User: How does this starting nanobody sit on its target, the flagellar protein FlhE from Pseudomonadaceae?

Target: MPGRERASVPLQPPDLARERRLAEVRWRFSLAPSAQVRAWLCHPQRCIELPHNWGRSDALTGLDAGQPLWFRFRLAPRAEPQPVGAIELIVEYR

Nanobody: QVQLQESGGGLVQPGGSLRLSCAASGRTFSIDAASWFRQAPGKEREFVAVAIFGSGSTFYADSVQGRFTVSRDDAKNTVYLQMNSLKPEDTAVYYCAIYVDLNDLPGDWYWGQGTQVTVSA

The two are predicted to dock like this:
Amino acid sequence: MPGRERASVPLQPPDLARERRLAEVRWRFSLAPSAQVRAWLCHPQRCIELPHNWGRSDALTGLDAGQPLWFRFRLAPRAEPQPVGAIELIVEYR
Amino acid sequence: QVQLQESGGGLVQPGGSLRLSCAASGRTFSIDAASWFRQAPGKEREFVAVAIFGSGSTFYADSVQGRFTVSRDDAKNTVYLQMNSLKPEDTAVYYCAIYVDLNDLPGDWYWGQGTQVTVSA
Repeated sequence: MPGRERASVPLQPPDLARERRLAEVRWRFSLAPSAQVRAWLCHPQRCIELPHNWGRSDALTGLDAGQPLWFRFRLAPRAEPQPVGAIELIVEYR
Repeated sequence: QVQLQESGGGLVQPGGSLRLSCAASGRTFSIDAASWFRQAPGKEREFVAVAIFGSGSTFYADSVQGRFTVSRDDAKNTVYLQMNSLKPEDTAVYYCAIYVDLNDLPGDWYWGQGTQVTVSA
């Protein structure tokens, strides 16, 4: 079977993000030690793959900050469902 | 390759309704998310809505909240935008975009060509 897809609840932008643009994003989430999971951070116009369960990226710079962001996870084909916990996202605006 | 075709636009009176369709064709795939944008003459393209099918969540621009609804028909690989209580300021070309992840290729957003919606008395 193909790997299962899961998405986080969208992170609603705060009111101050309206009419602003994204700059750097920083993320963190926790997985079980043996989990085999690919992860992405998505905007309605672009998704970027996250190579680690924490990091930072400029790859969404310039996109409309008033639109939602969400995480997307894909489990390895035979992996048991695993919780993704402690999801944190810090967004810089410009 | 994935191709999108929007349909369902047209002329409607204020207070009326339209349903836009965005049909995806090409390789067998699943749609992970879908977005709608619109562009009025002389204005920048504006976000309307996004549906994130993995979580079942939707998000709408303030200007359409409560009037517009995004849905899909999985069997037809088609996404819809139901537009109710239409106002003249909803007049625009409406574009759909669909995020598709193919196992052997990087995921990407695919865009349709747009369909005109005109709301006038």

Model: Everything said here about structure and binding is computed, not measured. Numbering is sequential along each chain, rather than by an antibody scheme.

The binder's Val50, Ile52 and Trp109 lie against the target's Trp70, while framework Phe37 and Phe47 cover loops around the target's Pro44 and Gln67. Binder Asp32 forms a salt bridge with target Arg72, and binder Asp101 with Arg72 and Arg74. Both aspartates also sit near the target's like-charged Glu5.

User: I'm tempted to drop the candidate with Asp32→Tyr and Ile52→Phe. Would I miss a better binder?

Model: No, drop it; predicted binding falls sharply. CDR1's Asp32 bridges to target Arg72, and CDR2's Ile52 meets Pro10 and Trp70. With aromatic rings at both positions, no reliable binding arrangement emerges, and the blame can't be divided.

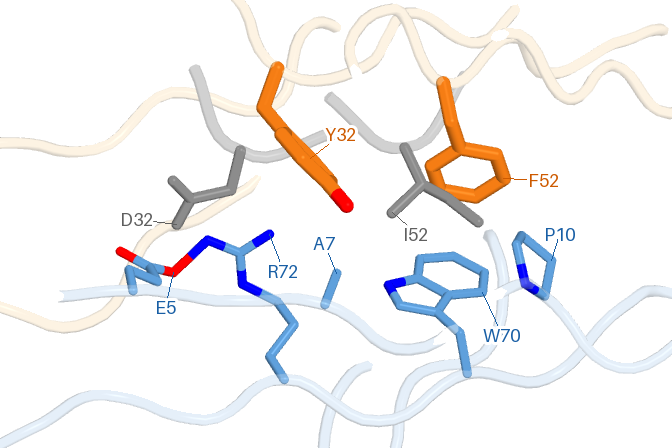
Asp32→Tyr and Ile52→Phe near target Glu5, Pro10, Trp70 and Arg72, with old side chains gray, new ones orange and target residues blue. Each close-up shows one of several predicted models, with close polar atoms joined by dashes; the text counts only contacts that most of the models share.

User: Would you expect Ile52→Leu alone to loosen the hold?

Model: Yes, the predicted hold loosens greatly. The nanobody no longer finds a dependable position. Leucine is similarly hydrophobic but branches farther from the backbone, so shape may matter against the target's Pro10 and Trp70.

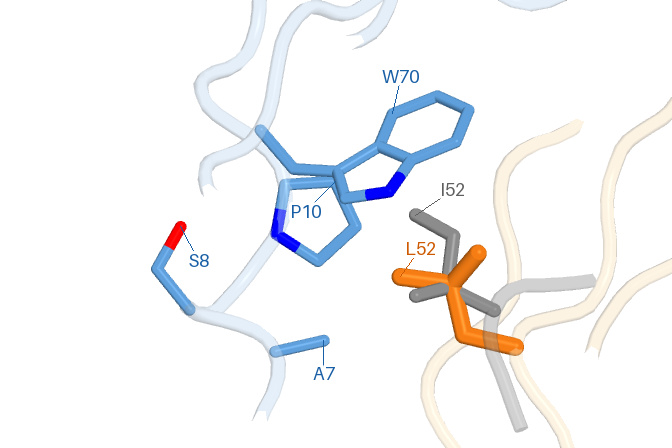
Ile52→Leu near target Pro10 and Trp70.

User: Would Asp32→Asn with Leu105→Ser disrupt binding?

Model: No, predicted binding improves, making this the best design so far. Asn32 only grazes target Glu5 and Arg72, giving up the salt bridge but plausibly relieving repulsion from Glu5. Neither residue at CDR3 position 105 makes steady contact. Binder Ala33 now meets Trp70, and binder Tyr99 hydrogen-bonds to Arg72. Either mutation could be responsible.

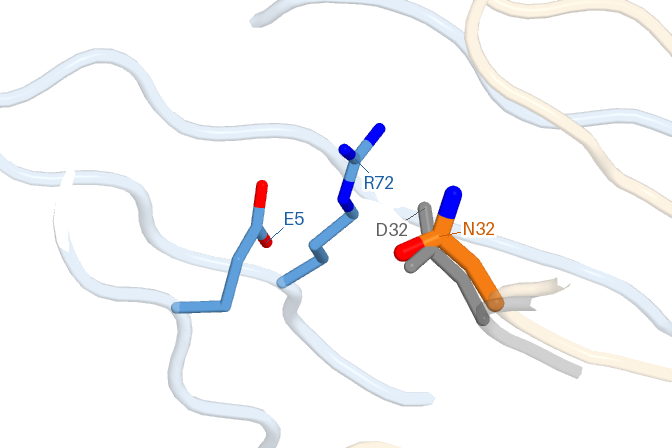
Asp32→Asn near target Glu5 and Arg72.

User: Evaluate the effect of Asp101→Arg on affinity.

Model: Predicted affinity drops steeply. CDR3's Asp101 pairs with target Arg72 and Arg74, whereas the arginine variant has no credible placement. Putting a positive charge beside those arginines probably causes repulsion.

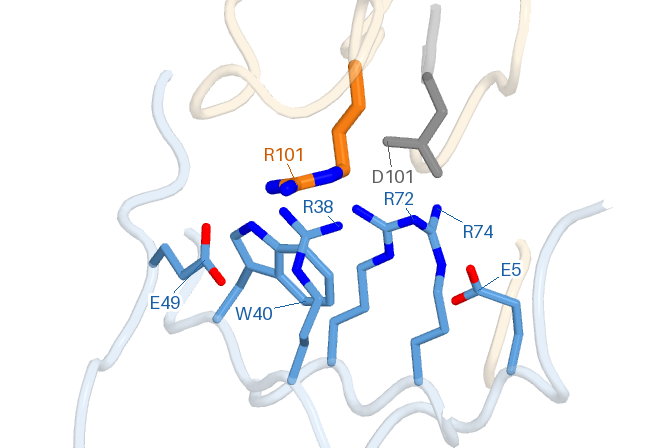
Asp101→Arg laid onto the earlier design's pose, near target Glu5, Arg72 and Arg74.

User: True or false: Gly54→Ala with Trp109→Pro would outperform the best design so far.

Model: True, it is predicted to, and both mutations carry forward. CDR2's Ala54, like the glycine, just brushes target Ala7. In CDR3, Trp109 spans target Pro44 through Cys47 plus Trp70, while Pro109 keeps only Arg46. The nanobody shifts, and its Asn32 gains a hydrogen bond to Glu5. Losing the bulky ring may allow better seating, though neither mutation is isolated.

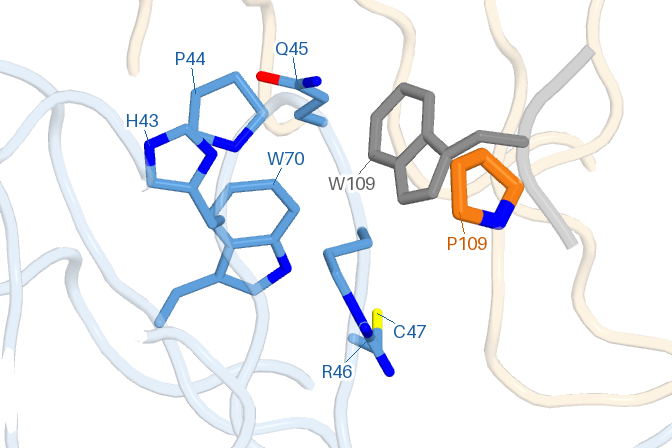
Trp109→Pro near target Pro44, Gln45, Arg46, Cys47 and Trp70.

User: Is the candidate with Ala33→Gly and Phe59→Leu worse at binding?

Model: Yes, far worse in the predictions. CDR1's Gly33 loses alanine's light touch on target Trp70, while CDR2's Leu59 keeps phenylalanine's partners, Pro10, Gln12 and Pro68. The binder shifts, breaking hydrogen bonds from its Asn32 to Glu5 and its Ser35 to Pro44. Glycine's flexibility or the missing ring could contribute.

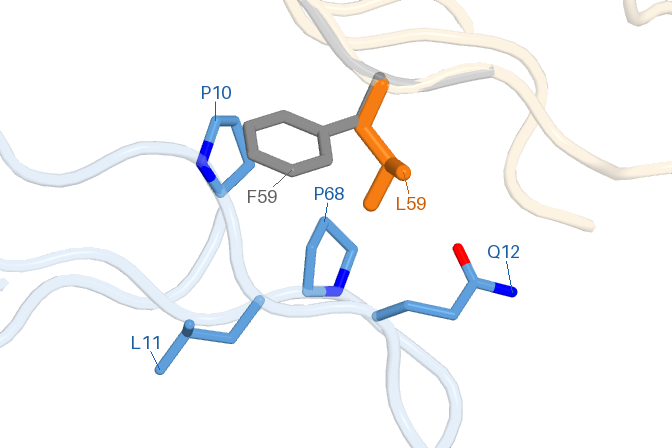
Phe59→Leu near target Pro10, Gln12 and Pro68, with the old binder laid onto the new pose.

User: If I drop Ser105→Arg from the panel, do I miss a better binder?

Model: No, drop it; predicted binding declines. In the best design so far, Ser105 now hydrogen-bonds to target Arg74 through both backbone and side chain. Arg105 loses those bonds and only skims Arg38 and Trp40, perhaps repelled by Arg74. New hydrogen bonds elsewhere in CDR3 evidently don't compensate.

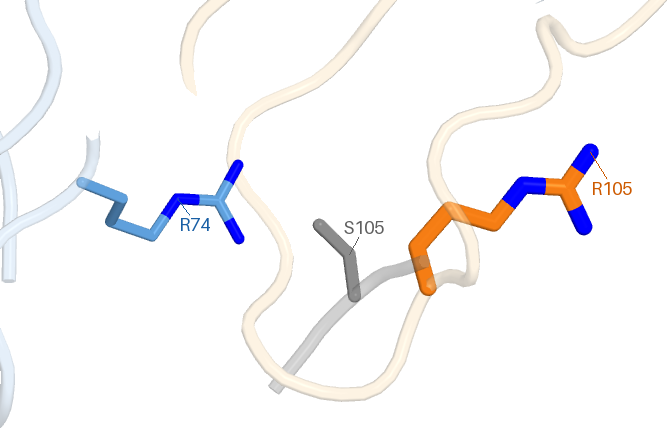
Ser105→Arg near target Arg74.

User: Would Ile52→Leu with Ser57→His loosen the hold?

Model: No, the predicted hold is about unchanged, so neither is adopted. Leu52 keeps target Pro10 and Trp70, and CDR2's His57 touches Pro10 as serine does. Leucine's earlier failure therefore seems to depend on context, either the intervening mutations or the histidine.

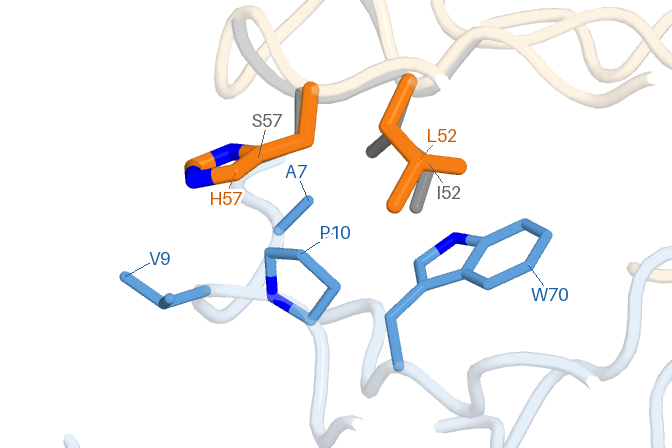
Ile52→Leu and Ser57→His near target Pro10 and Trp70.

User: Would Thr28→Leu with Phe59→His disrupt binding?

Model: No, modelled binding looks undisturbed, and the best design so far stands. CDR1's Leu28 rests on target Pro2, which threonine hardly reaches. His59 keeps Pro68 but loses Pro10 and Gln12. The gain and loss may cancel, or both may be minor.

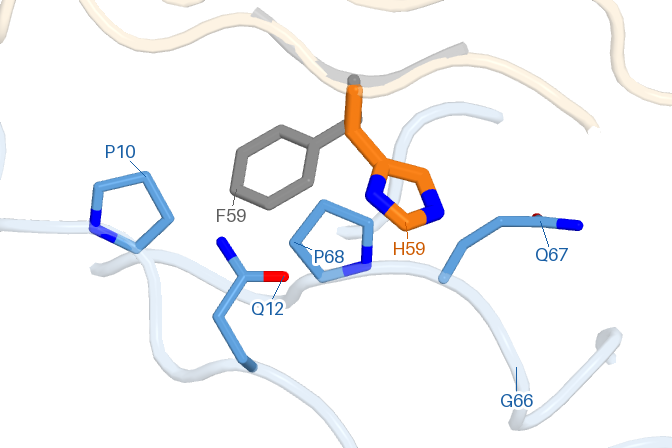
Phe59→His near target Pro10, Gln12 and Pro68.

User: How do Ser35→Ala and Ser105→Gln together affect affinity?

Model: Predicted affinity decreases. CDR1's Ala35 lacks the hydroxyl that bonds to target Pro44's backbone. Gln105 keeps the backbone hydrogen bond to Arg74 but loses the side-chain one. Either loss might matter.

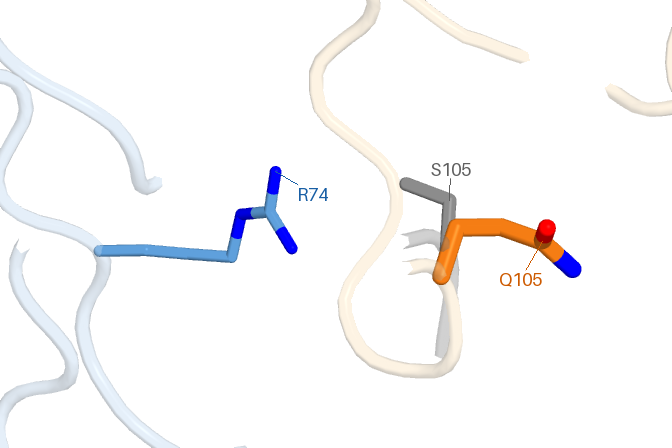
Ser105→Gln near target Arg74.

User: True or false: Ser105→Ala would outperform the best design so far.

Model: False, the two are predicted to roughly tie, and serine stays. Alanine also keeps only the backbone bond to target Arg74, so the hydroxyl looks dispensable. The previous decline may instead reflect Ala35 or glutamine's size.

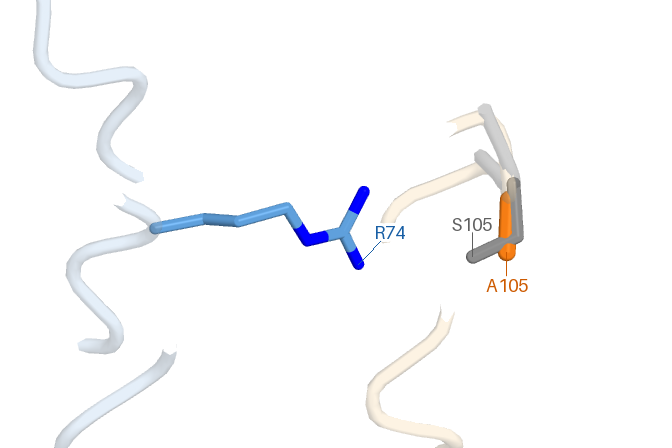
Ser105→Ala near target Arg74.

User: Is Ile52→Met with Val100→Thr worse at binding?

Model: Yes, it is predicted to be worse. Met52 still meets target Pro10 and Trp70, and CDR3's Thr100 keeps valine's backbone bond to Arg72. Contacts elsewhere reshuffle, with binder Tyr99 leaving Arg72, but they don't clearly explain the decline.

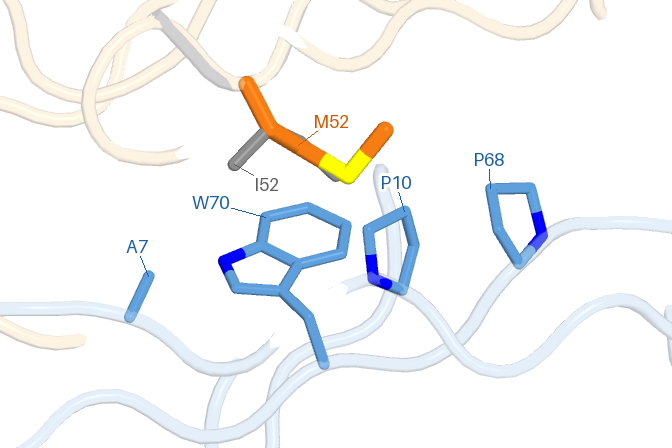
Ile52→Met near target Pro10 and Trp70.

User: I'm tempted to drop Ala33→Glu. Would I miss a better binder?

Model: Yes, keep it; it is predicted to bind better and becomes the best design so far. Where alanine scarcely reaches target Trp70, Glu33 lies against it, hydrogen-bonds to it and forms a salt bridge with Arg72. Its length and charge appear to suit both partners, outweighing binder Ser35's lost bond to Pro44.

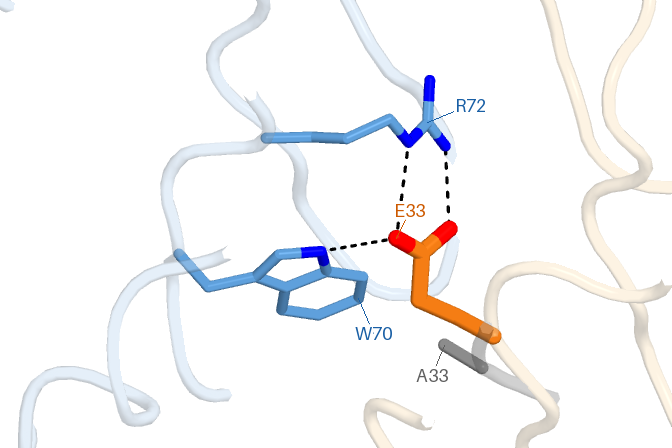
Ala33→Glu near target Trp70 and Arg72.

User: Would you expect Ile52→Ser to loosen the hold?

Model: Yes, the modelled hold weakens greatly. Small, polar serine keeps target Pro10 but loses Trp70, and binder Glu33's hydrogen bond to Trp70 disappears too. Isoleucine's hydrophobic bulk probably supports this whole patch.

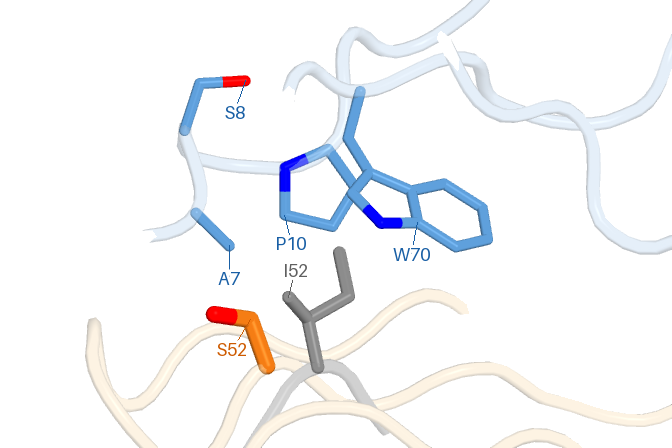
Ile52→Ser near target Pro10 and Trp70.

User: Would Gly107→Ala with Pro109→Tyr disrupt binding?

Model: Yes, predicted binding is severely disrupted. CDR3's Gly107 has a backbone-to-backbone hydrogen bond with target Cys47, which Ala107 loses. Tyr109 adds Pro44 and Cys47 to proline's contact with Gln45, but binder Phe37 leaves Gln67 and Phe47 leaves Pro68. Either mutation could distort the loop's fit.

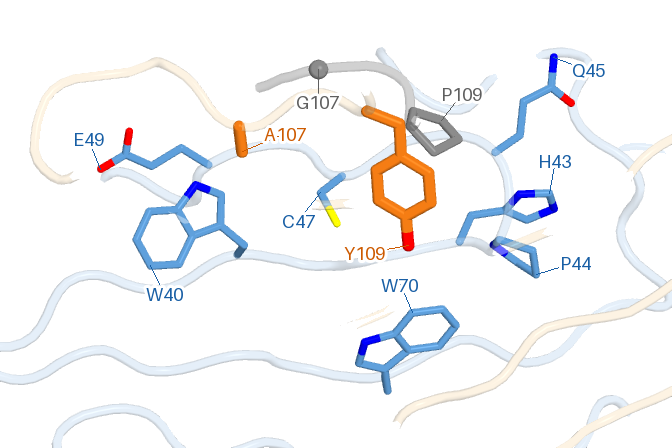
Pro109→Tyr and Gly107→Ala near target Trp40, Pro44, Gln45 and Cys47.

User: Evaluate the effect of Glu33→Leu on affinity.

Model: Predicted affinity falls drastically, with no trustworthy docking. Leucine can supply neither the hydrogen bond to target Trp70 nor the salt bridge to Arg72. Since alanine is tolerated earlier, branched, nonpolar bulk may also fit poorly here.

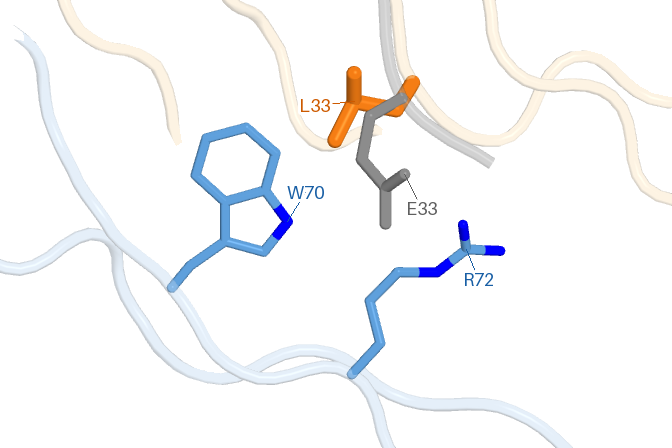
Glu33→Leu near target Trp70 and Arg72.

User: True or false: Val50→Asn with Tyr99→Leu would outperform the best design so far.

Model: False, it is predicted to underperform badly. CDR2's Val50 touches target Trp70, as does CDR3's Tyr99, which also hydrogen-bonds to the backbone of His43, Pro44 and Arg46. The variant has no convincing bound position. Added polarity at 50 and the lost ring and hydroxyl at 99 are both plausible causes.

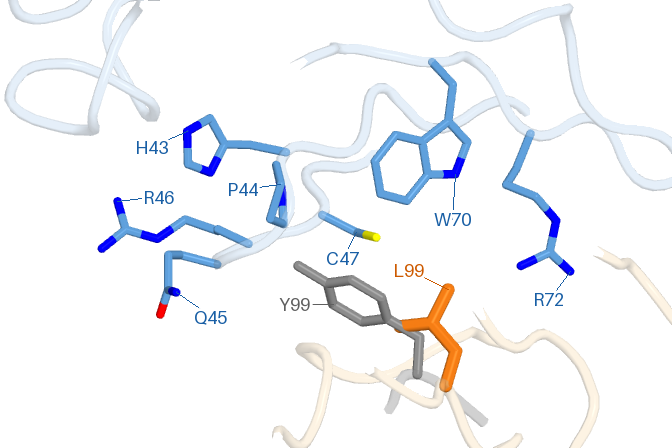
Tyr99→Leu near target His43, Pro44, Arg46 and Trp70.

User: Which design is best overall?

Model: The one carrying Asp32→Asn, Ala33→Glu, Gly54→Ala, Leu105→Ser and Trp109→Pro. It is predicted to bind far better than the start, with a confidently modelled interface.

Final design: QVQLQESGGGLVQPGGSLRLSCAASGRTFSINEASWFRQAPGKEREFVAVAIFASGSTFYADSVQGRFTVSRDDAKNTVYLQMNSLKPEDTAVYYCAIYVDLNDSPGDPYWGQGTQVTVSA

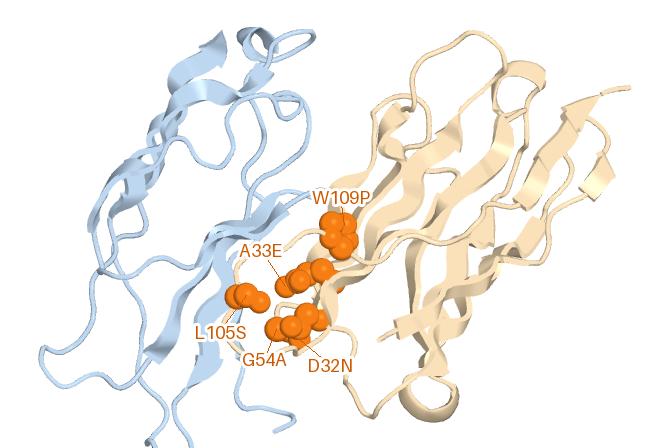
The whole final complex, with the target pale blue, the binder pale orange and side chains that differ from the start as orange spheres.

User: What does this target want from a binder?

Model: The predictions favor surrounding the target's Trp70. On the binder, that means glutamate at 33, also pairing with Arg72, and hydrophobic bulk at 52, most dependably isoleucine. Val50 and Tyr99 complete the patch, though they are only changed together.

Around it, the favored design has neutral Asn32 beside target Glu5, Phe37, Phe47 and Phe59 against the target's loops, and salt bridges from Asp62 to Arg18 and Asp108 to Arg46. In CDR3 it has a small residue at 105, Gly107 bonded to Cys47's backbone, and compact Pro109, although support for the last two comes from paired mutations.

The predictions disfavor arginine at binder positions 101 and 105, near the target's own arginines, as well as leucine at 33 and serine at 52.